# An antibody Fv against a TfoX N-terminal domain-containing protein

The target was a TfoX N-terminal domain-containing protein from Bacteroidota, and the sequence used may represent a single domain of it.

Target sequence: MAYDEDLEKRLDAALNVFQKSISNYLSKKKMFGGLAIMYKGKMTVGIVKNDLMVRVVEGKMKDILKMDSVRPMDFTNRPLKEFIYVSSDGFKTEEELQNWIELGIEHAQNKLKQ

Starting antibody Fv: VH: QVQLQESGPGLVKPSETLSLTCTVSGFSVDDHWLHWVRQAPGKGLEWLGVIKRDLSTTYNTPFTSRLTISVDTSKNQFSLKLSSVTAADTAVYYCARGHYGVMAHWGQGTLVTVSS VL: EIVLTQSPDFQSVTPKEKVTITCRASQSVFGGLHWYQQKPDQSPKLLIKHAEYQASGIPSRFSGSGSGTDFTLTINSLEAEDAATYYCQQSFSSILTFGQGTKLEIK

This is the structural model for those sequences.
């Protein structure tokens, strides 16, 4: 697998700050070309090469995609409307990284209520 | 606060090398894709090439033998050299910062005229 | 090389009308199609990225749609300041290309 291992360390550290009511249900899943963080079996954030992959509730997508560092997952004729990639300019600080993780967890929590 | 500014000679003689520098502020040249685009008078936009964060380059096919894009991290600049110019190379030259191939920030452009 | 063909080349329009500009790619670019506005003697300005997403600071009257080979830029209720040349650009290929441009003038 070819993904940014220093970003993985940053991600691991960021995950450790969550309350046990959340962190007890987080798990890491390695997959071809990257890794994903699961909350109660739902994907939240991941790493693909040097980019952060984030699953975002659909209602927030238009505003988030206005950011220069954010692009949609558009590798097919029908792009997945809940997934974005964030380049490193969008998570230079630990606060920024934490905010992306919270959005991913929000999506998973929202999905679990459906 | 992101700014890009092209600089260089406005007049270049045929067969010589066109050399331009883009000075940037509000970001570091090693953090983004950095593009050169040109526009001949009264014509459309023509993409010339890009230098990426890992310093690899991709040039538009007609320019592969004549174009060099490079960075100078100590001056926070990137540059273009186009060798063996002709009158067809007369254009406004733009530098641009890209999120990959999406160019949201542009310099003001500089006119380069190729004339004897 | 992916060729982008815009239509029309030129359009004279009345303020408050709805304007559509099309861009057709010679092969699929999926969602990797972006729109720029260029006013006389100015640098291009990104309007729409990835077919349908407004860039930061762009008025809501600009919208984009399409995927694959057929894309549309729409200006709902044209304003006088929208007189400009509009370009599509694809980023699917490692070699980026622009359409030939569409010039809008105010009548």
């Amino acid at each position: 697998m070819a993904y940014d291992e220093d970003l993985e360390k940053r991600l691991d550290a960021a995950l450790n700050v969550f309350q046990k009511s959340i962190s007890n249900y987080l798990s890491k899943k390695k997959m071809f070309g990257g890794l994903a963080i699961m909350y109660k079996g739902k994907m939240t954030v991941g790493i693909v090469k040097n980019d952060l992959m984030v699953r975002v509730v659909e209602g927030k997508m238009k505003d988030i995609l206005k950011m220069d560092s954010v692009r949609p997952m558009d590798f097919t004729n029908r792009p997945l409307k809940e997934f974005i990639y964030v380049s490193s300019d969008g998570f230079k600080t630990e606060e920024e990284l934490q905010n992306w993780i919270e959005l991913g967890i929000e999506h998973a929590q929202n999905k679990l209520k459906q | 606060q992101v700014q890009l500014q092209e600089s260089g000679p406005g007049l270049v003689k045929p067969s010589e090398t066109l050399s331009l520098t883009c000075t940037v502020s509000g970001f570091s040249v090693d953090d983004h894709w950095l593009h050169w685009v040109r526009q001949a008078p009264g014509k459309g936009l023509e993409w010339l090439g890009v230098i990426k964060r890992d310093l690899s380059t991709t040039y538009n096919t007609p320019f592969t033998s004549r174009l060099t894009i490079s960075v100078d991290t100590s001056k926070n600049q990137f540059s273009l050299k186009l060798s063996s110019v002709t009158a067809a190379d007369t254009a406004v030259y733009y530098c641009a910062r890209g999120h990959y191939g999406v160019m949201a920030h542009w310099g003001q452009g500089t006119l380069v005229t190729v004339s004897s | 090389e992916i060729v982008l063909t815009q239509s029309p080349d030129f359009q004279s329009v009345t303020p408050k009308e709805k304007v559509t500009i099309t861009c057709r790619a010679s092969q699929s670019v999926f969602g990797g199609l972006h729109w720029y506005q260029q006013k006389p003697d100015q640098s291009p300005k990104l309007l729409i990225k990835h077919a349908e997403y407004q860039a930061s600071g762009i008025p809501s009257r600009f919208s984009g749609s399409g995927s694959g080979t057929d894309f549309t830029l729409t200006i709902n209720s044209l304003e006088a300041e929208d007189a400009a040349t509009y370009y599509c650009q694809q980023s699917f290929s490692s070699i980026l290309t622009f359409g030939q441009g569409t010039k809008l003038e105010i009548k």

The site centred on a stretch of the target running from helical L65 and K66, through a loop bearing D68, into the strand from V70 to P72 and on to a loop containing D74 and T76. It also took in D51 and a patch formed by S87, S88, D89 and K92.

Each candidate carried one change to the incumbent, the best design up to that point, and was ranked against it. Antibody residues are numbered sequentially along each chain. Every structure and every effect on binding described here came from computation, and none from experiment.

## Polar contacts of CDR-H1, CDR-H2 and the CDR-L2 region

The predicted outcome of heavy-chain H32K, in CDR-H1, was a large loss in engagement of the target. The histidine had only grazed target D89, yet with lysine the complex could not be modelled with confidence. A positive charge near an aspartate might have seemed attractive, and so faint an original contact did not explain the size of the loss.

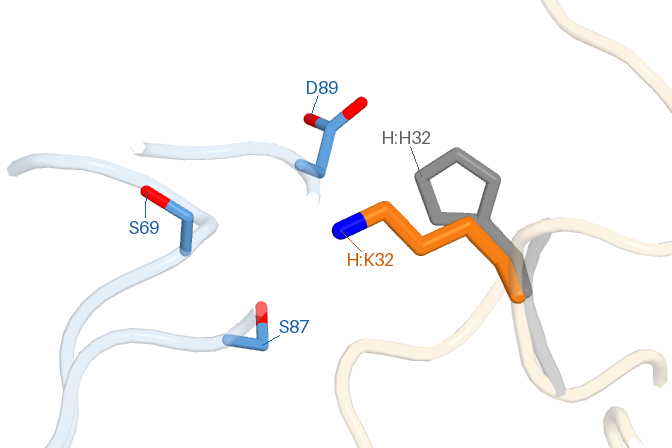
Heavy-chain H32K is laid onto the incumbent's pose, with the old side chain in gray, the new one in orange and target S69, S87 and D89 in blue. Dashes in these pictures mark polar contacts in a single prediction; the text counts only contacts that most of the models share.

When light-chain E52N was put into CDR-L2, predicted affinity fell steeply. The glutamate had formed a salt bridge with target K81, whereas the asparagine candidate had no reliable placement on the target. An amide is neutral, and the asparagine side chain is shorter, so loss of the charge pair was a plausible cause.

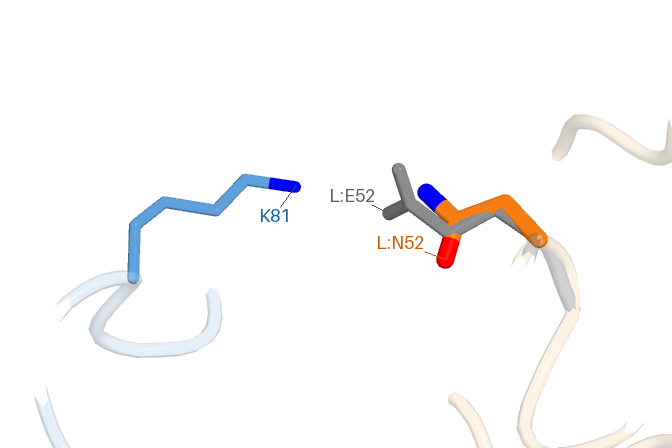
Light-chain E52N is superimposed on the incumbent's pose beside target K81.

With heavy-chain R53S, in CDR-H2, affinity was expected to decrease sharply. The arginine had made a hydrogen bond to target S88, and the model gave no dependable binding arrangement after the change. Serine can also form hydrogen bonds, but it probably lacked the reach to make this one.

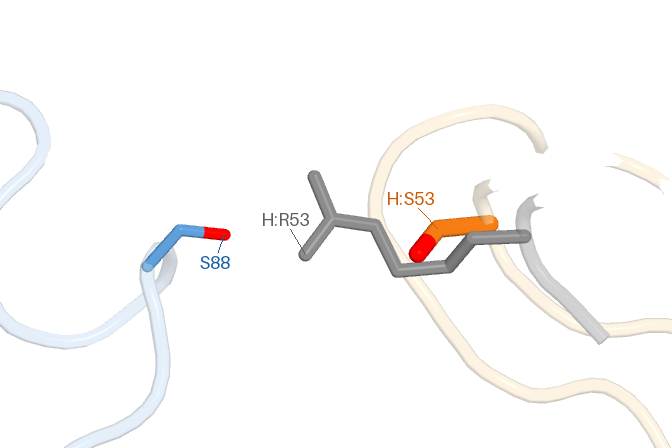
Heavy-chain R53S is shown with target S88.

The candidate bearing light-chain K49W, in the framework next to CDR-L2, was predicted to hold the target far less well than the incumbent. The lysine had lain against target K66 and donated hydrogen bonds to the backbone of L65, M67 and V70. No convincing complex emerged with tryptophan. A flexible chain ending in a compact ammonium group suits a cluster of backbone carbonyls, which a broad, rigid indole presumably could not satisfy.

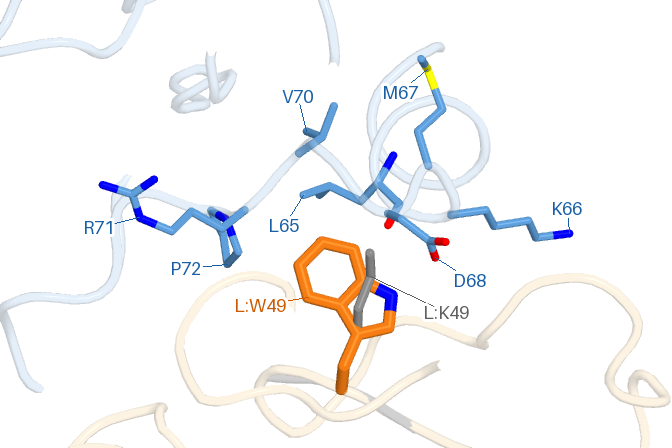
Light-chain K49W is laid onto the incumbent's pose among target L65 to D68 and V70 to P72.

Introduced into the same Fv, light-chain E52A was a severe setback for modelled binding. Alanine removed the carboxylate that had paired with target K81, and the antibody's position became uncertain. Since a polar amide and a small methyl group had fared alike, the missing negative charge was the simplest explanation for both.

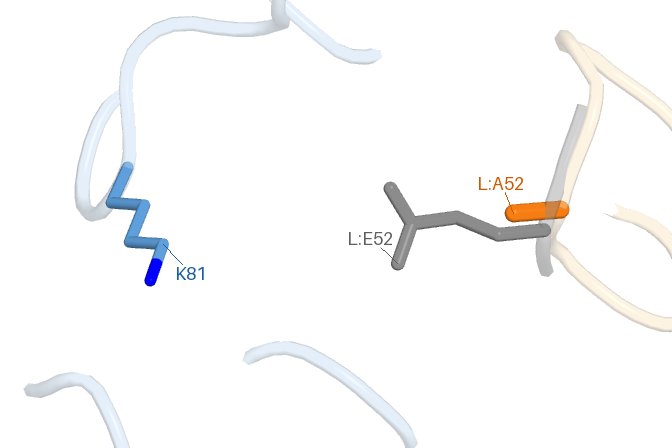
Light-chain E52A is shown with target K81.

For heavy-chain R53E, the computed outcome was a large loss of binding. Glutamate could not stand in for arginine as a hydrogen-bond donor to target S88, and no trustworthy pose was found. Its charge may also have been unwelcome near target D89, although repulsion could not account for the serine result. Together, the candidates suggested a need for a long, positively charged donor. The starting design remained the incumbent.

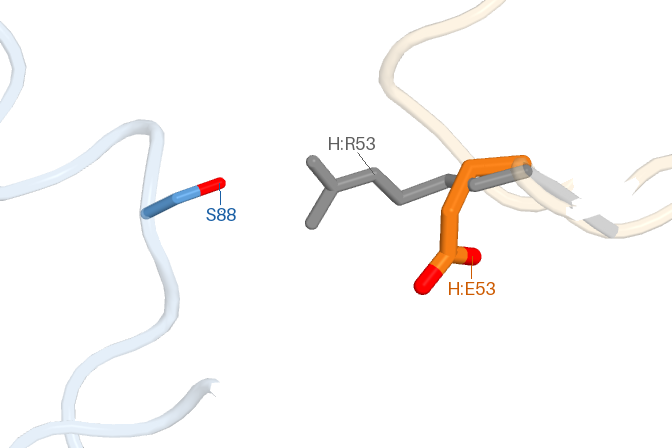
Heavy-chain R53E is overlaid on the incumbent's pose near target S88.

## The target's aspartates and the loops facing them

When heavy-chain A104S was put into CDR-H3, predicted affinity rose, and the candidate became the incumbent. Serine, like alanine before it, made only glancing contact with target D68. The visible difference lay elsewhere in the loop, where heavy-chain H99 gave up a hydrogen bond to target S87, formed one to D89 and settled against that aspartate. The benefit may therefore have been indirect, arising from a small adjustment of CDR-H3.

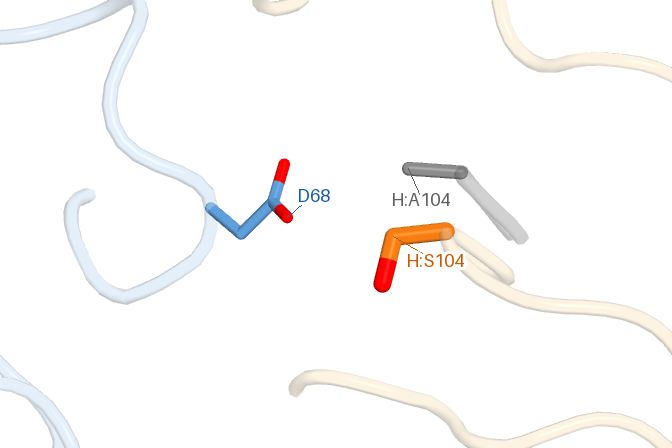
Heavy-chain A104S is shown with target D68.

With light-chain G32K, in CDR-L1, affinity was expected to increase, and the change was carried forward. Glycine had scarcely reached target D74, whereas lysine formed a salt bridge with it. Elsewhere, heavy-chain H99 regained its hydrogen bond and close contact with target S87 while losing contact with D68 and S69, and light-chain K49 rested against target K66 again. Giving the aspartate a charged partner was the likeliest source of the gain, though these rearrangements may have contributed.

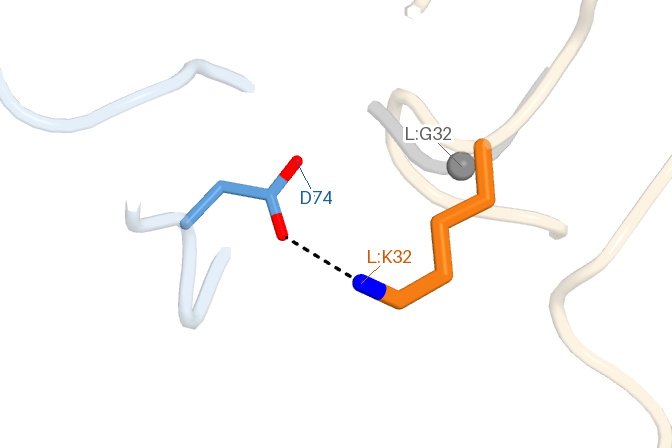
Light-chain G32K is shown with target D74.

The candidate bearing heavy-chain H32N was predicted to bind less well than the incumbent and was set aside. By this stage, the histidine both hydrogen-bonded to target D89 and lay against it. Asparagine kept the bond but lost the packing, which suggested that the ring's surface mattered. A new contact between heavy-chain R53 and target N50, and a salt bridge from heavy-chain R97 to target D89, did not make up the difference.

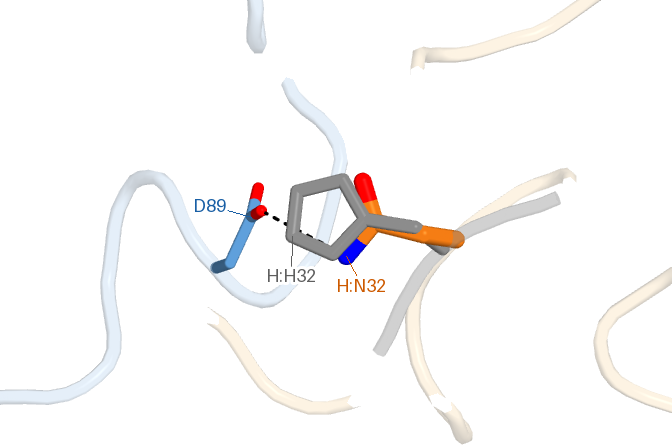
Heavy-chain H32N is shown with target D89.

Introduced into CDR-L2, light-chain A55F was an improvement for predicted binding and gave a new incumbent. Alanine had merely brushed target K66, while the phenyl ring rested against D68. Heavy-chain H99 also returned to that aspartate, and heavy-chain S104 now made a hydrogen bond to it. Enclosing a carboxylate is costly unless it has polar partners, so the gain plausibly came from closer packing combined with the serine's bond.

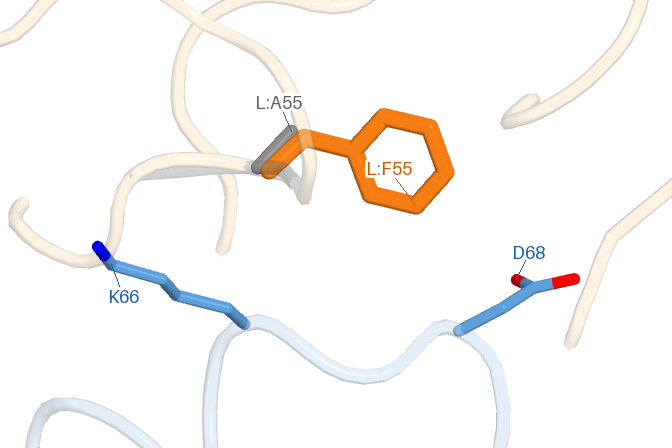
Light-chain A55F is shown with target K66 and D68.

The modelled outcome of heavy-chain Y100D, in CDR-H3, was a loss in engagement, so the tyrosine stayed. It had hydrogen-bonded to target D51 and fitted against both D51 and R71. Aspartate kept contact with R71 and added a salt bridge to it, but no longer engaged D51. The new charge pair apparently could not replace a large ring that served both residues, and the carboxylate may also have been repelled by D51.

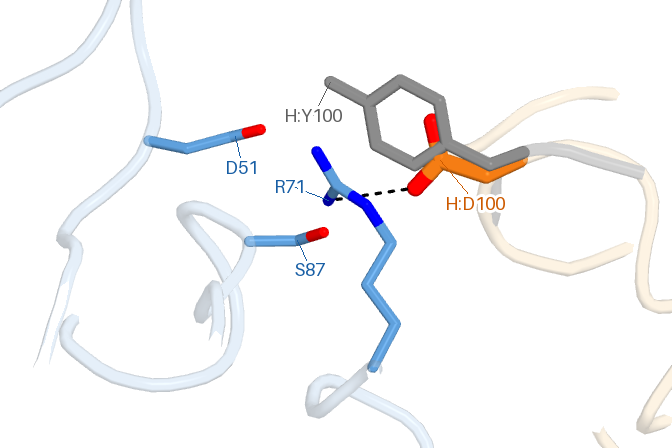
Heavy-chain Y100D is shown with target D51, R71 and S87.

When heavy-chain H32Y was put into the Fv, predicted affinity held about level, and the incumbent was retained. Tyrosine reproduced both the hydrogen bond and the close fit to target D89, although heavy-chain Y100 lost its packing against target D51. Set beside the lysine and asparagine results, this suggested that the position suited an aromatic ring able to donate a hydrogen bond.

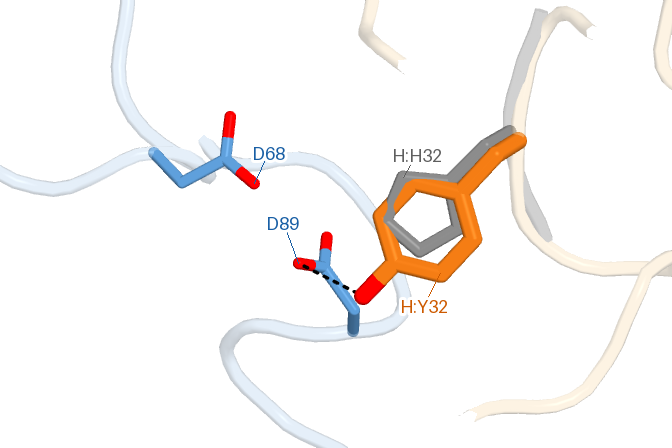
Heavy-chain H32Y is shown with target D68 and D89.

## The target backbone around K66

With light-chain K49R, affinity was expected to fall far below that of the incumbent. Arginine preserved the contact with target K66 and the hydrogen bonds to the backbone of L65, M67 and V70, and it added bonds to the backbone of K66 and D68. The contacts thus did not explain the loss. The wider guanidinium group may have fitted only with strain, and a richer set of hydrogen bonds was no guarantee of a better prediction.

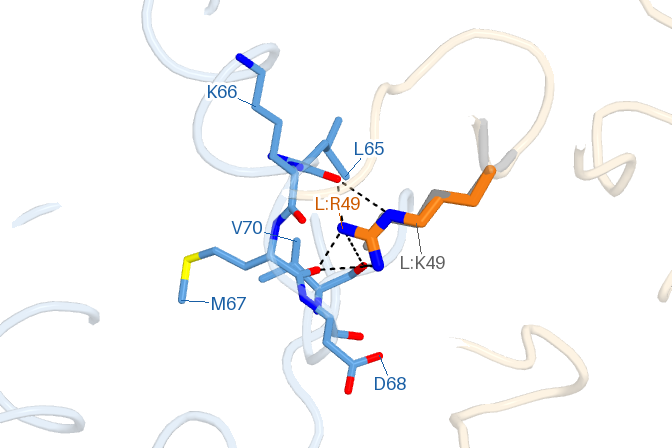
Light-chain K49R is shown with target L65, K66, M67, D68 and V70.

The candidate bearing light-chain K49W, this time made from the updated incumbent, was predicted to bind far more weakly. The lysine's grip on the target backbone again gave way to a complex with no dependable geometry. The gains made elsewhere had not rescued this change, which supported the inference that both the shape and the charge of lysine mattered.

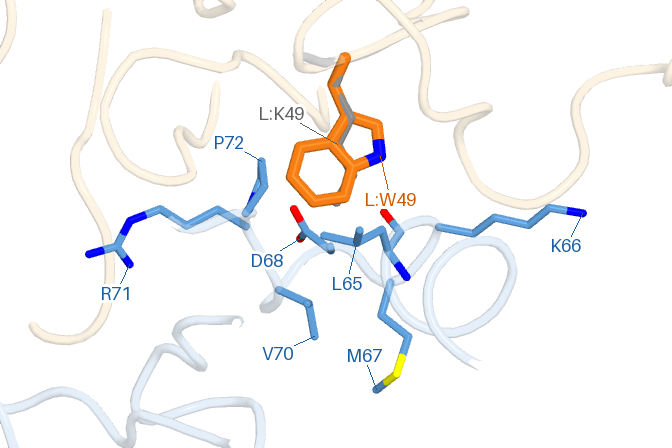
Light-chain K49W is superimposed on the incumbent's pose beside target L65 to D68 and V70 to P72.

Introduced into CDR-L2, light-chain S56T was essentially neutral for computed binding and was not carried forward. Serine and threonine made the same hydrogen bond from their own backbone to that of target K66. Because that bond did not involve the side chain, an extra methyl group probably had little to disturb.

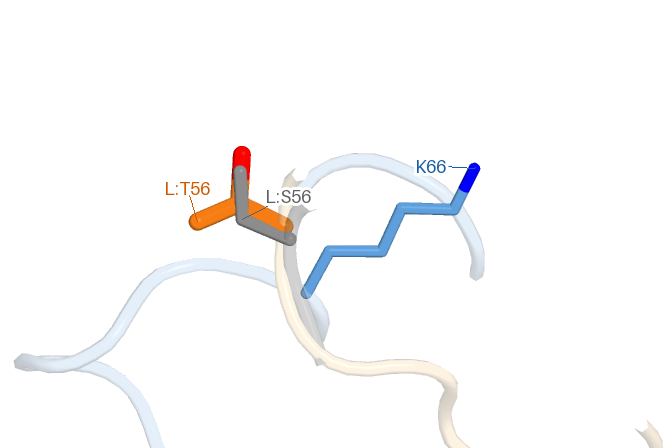
Light-chain S56T is shown with target K66.

## The interface as a whole

The best design combined heavy-chain A104S with light-chain G32K and A55F. Its predicted binding was far better than that of the starting Fv, and its interface was modelled with confidence.

Final antibody Fv: VH: QVQLQESGPGLVKPSETLSLTCTVSGFSVDDHWLHWVRQAPGKGLEWLGVIKRDLSTTYNTPFTSRLTISVDTSKNQFSLKLSSVTAADTAVYYCARGHYGVMSHWGQGTLVTVSS VL: EIVLTQSPDFQSVTPKEKVTITCRASQSVFGKLHWYQQKPDQSPKLLIKHAEYQFSGIPSRFSGSGSGTDFTLTINSLEAEDAATYYCQQSFSSILTFGQGTKLEIK

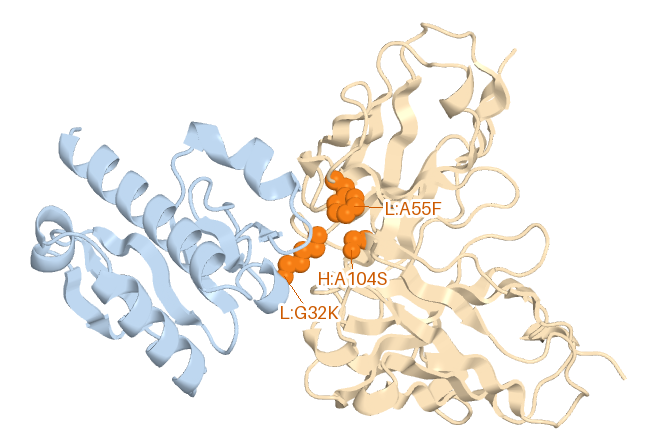
The whole final complex is shown with the target in pale blue, the antibody in pale orange and the side chains that differ from the start as orange spheres.

The predictions favored close, complementary partners for the target's aspartates. In the final model, target D68 had a salt bridge from heavy-chain R97, a hydrogen bond from heavy-chain S104, and packing from heavy-chain H99 and light-chain F55. Target D89 was best served by a hydrogen-bonding ring at heavy-chain position 32, either histidine or tyrosine, alongside H99. Target D51 was met by heavy-chain Y100 and by heavy-chain R53, which now formed a salt bridge there in place of its initial bond to target S88. Near target D74, lysine was preferred to glycine at light-chain position 32, although the final model showed packing rather than the earlier salt bridge.

Along the target backbone from L65 to V70, the predictions strongly favored lysine at light-chain position 49, while light-chain position 56 accepted serine or threonine. They also favored keeping light-chain E52, though it was tested only in the starting design and its bridge to target K81 was absent from the final contacts. Heavy-chain D31 paired with target K92, and light-chain F30, H50 and Y53 supplied aromatic packing, but none of these was varied.

The changes to avoid, on these predictions, were enlarging light-chain K49, neutralizing light-chain E52, shortening heavy-chain R53 or reversing its charge, and exchanging the rings of heavy-chain H32 or Y100 for non-aromatic side chains, even where a new salt bridge resulted.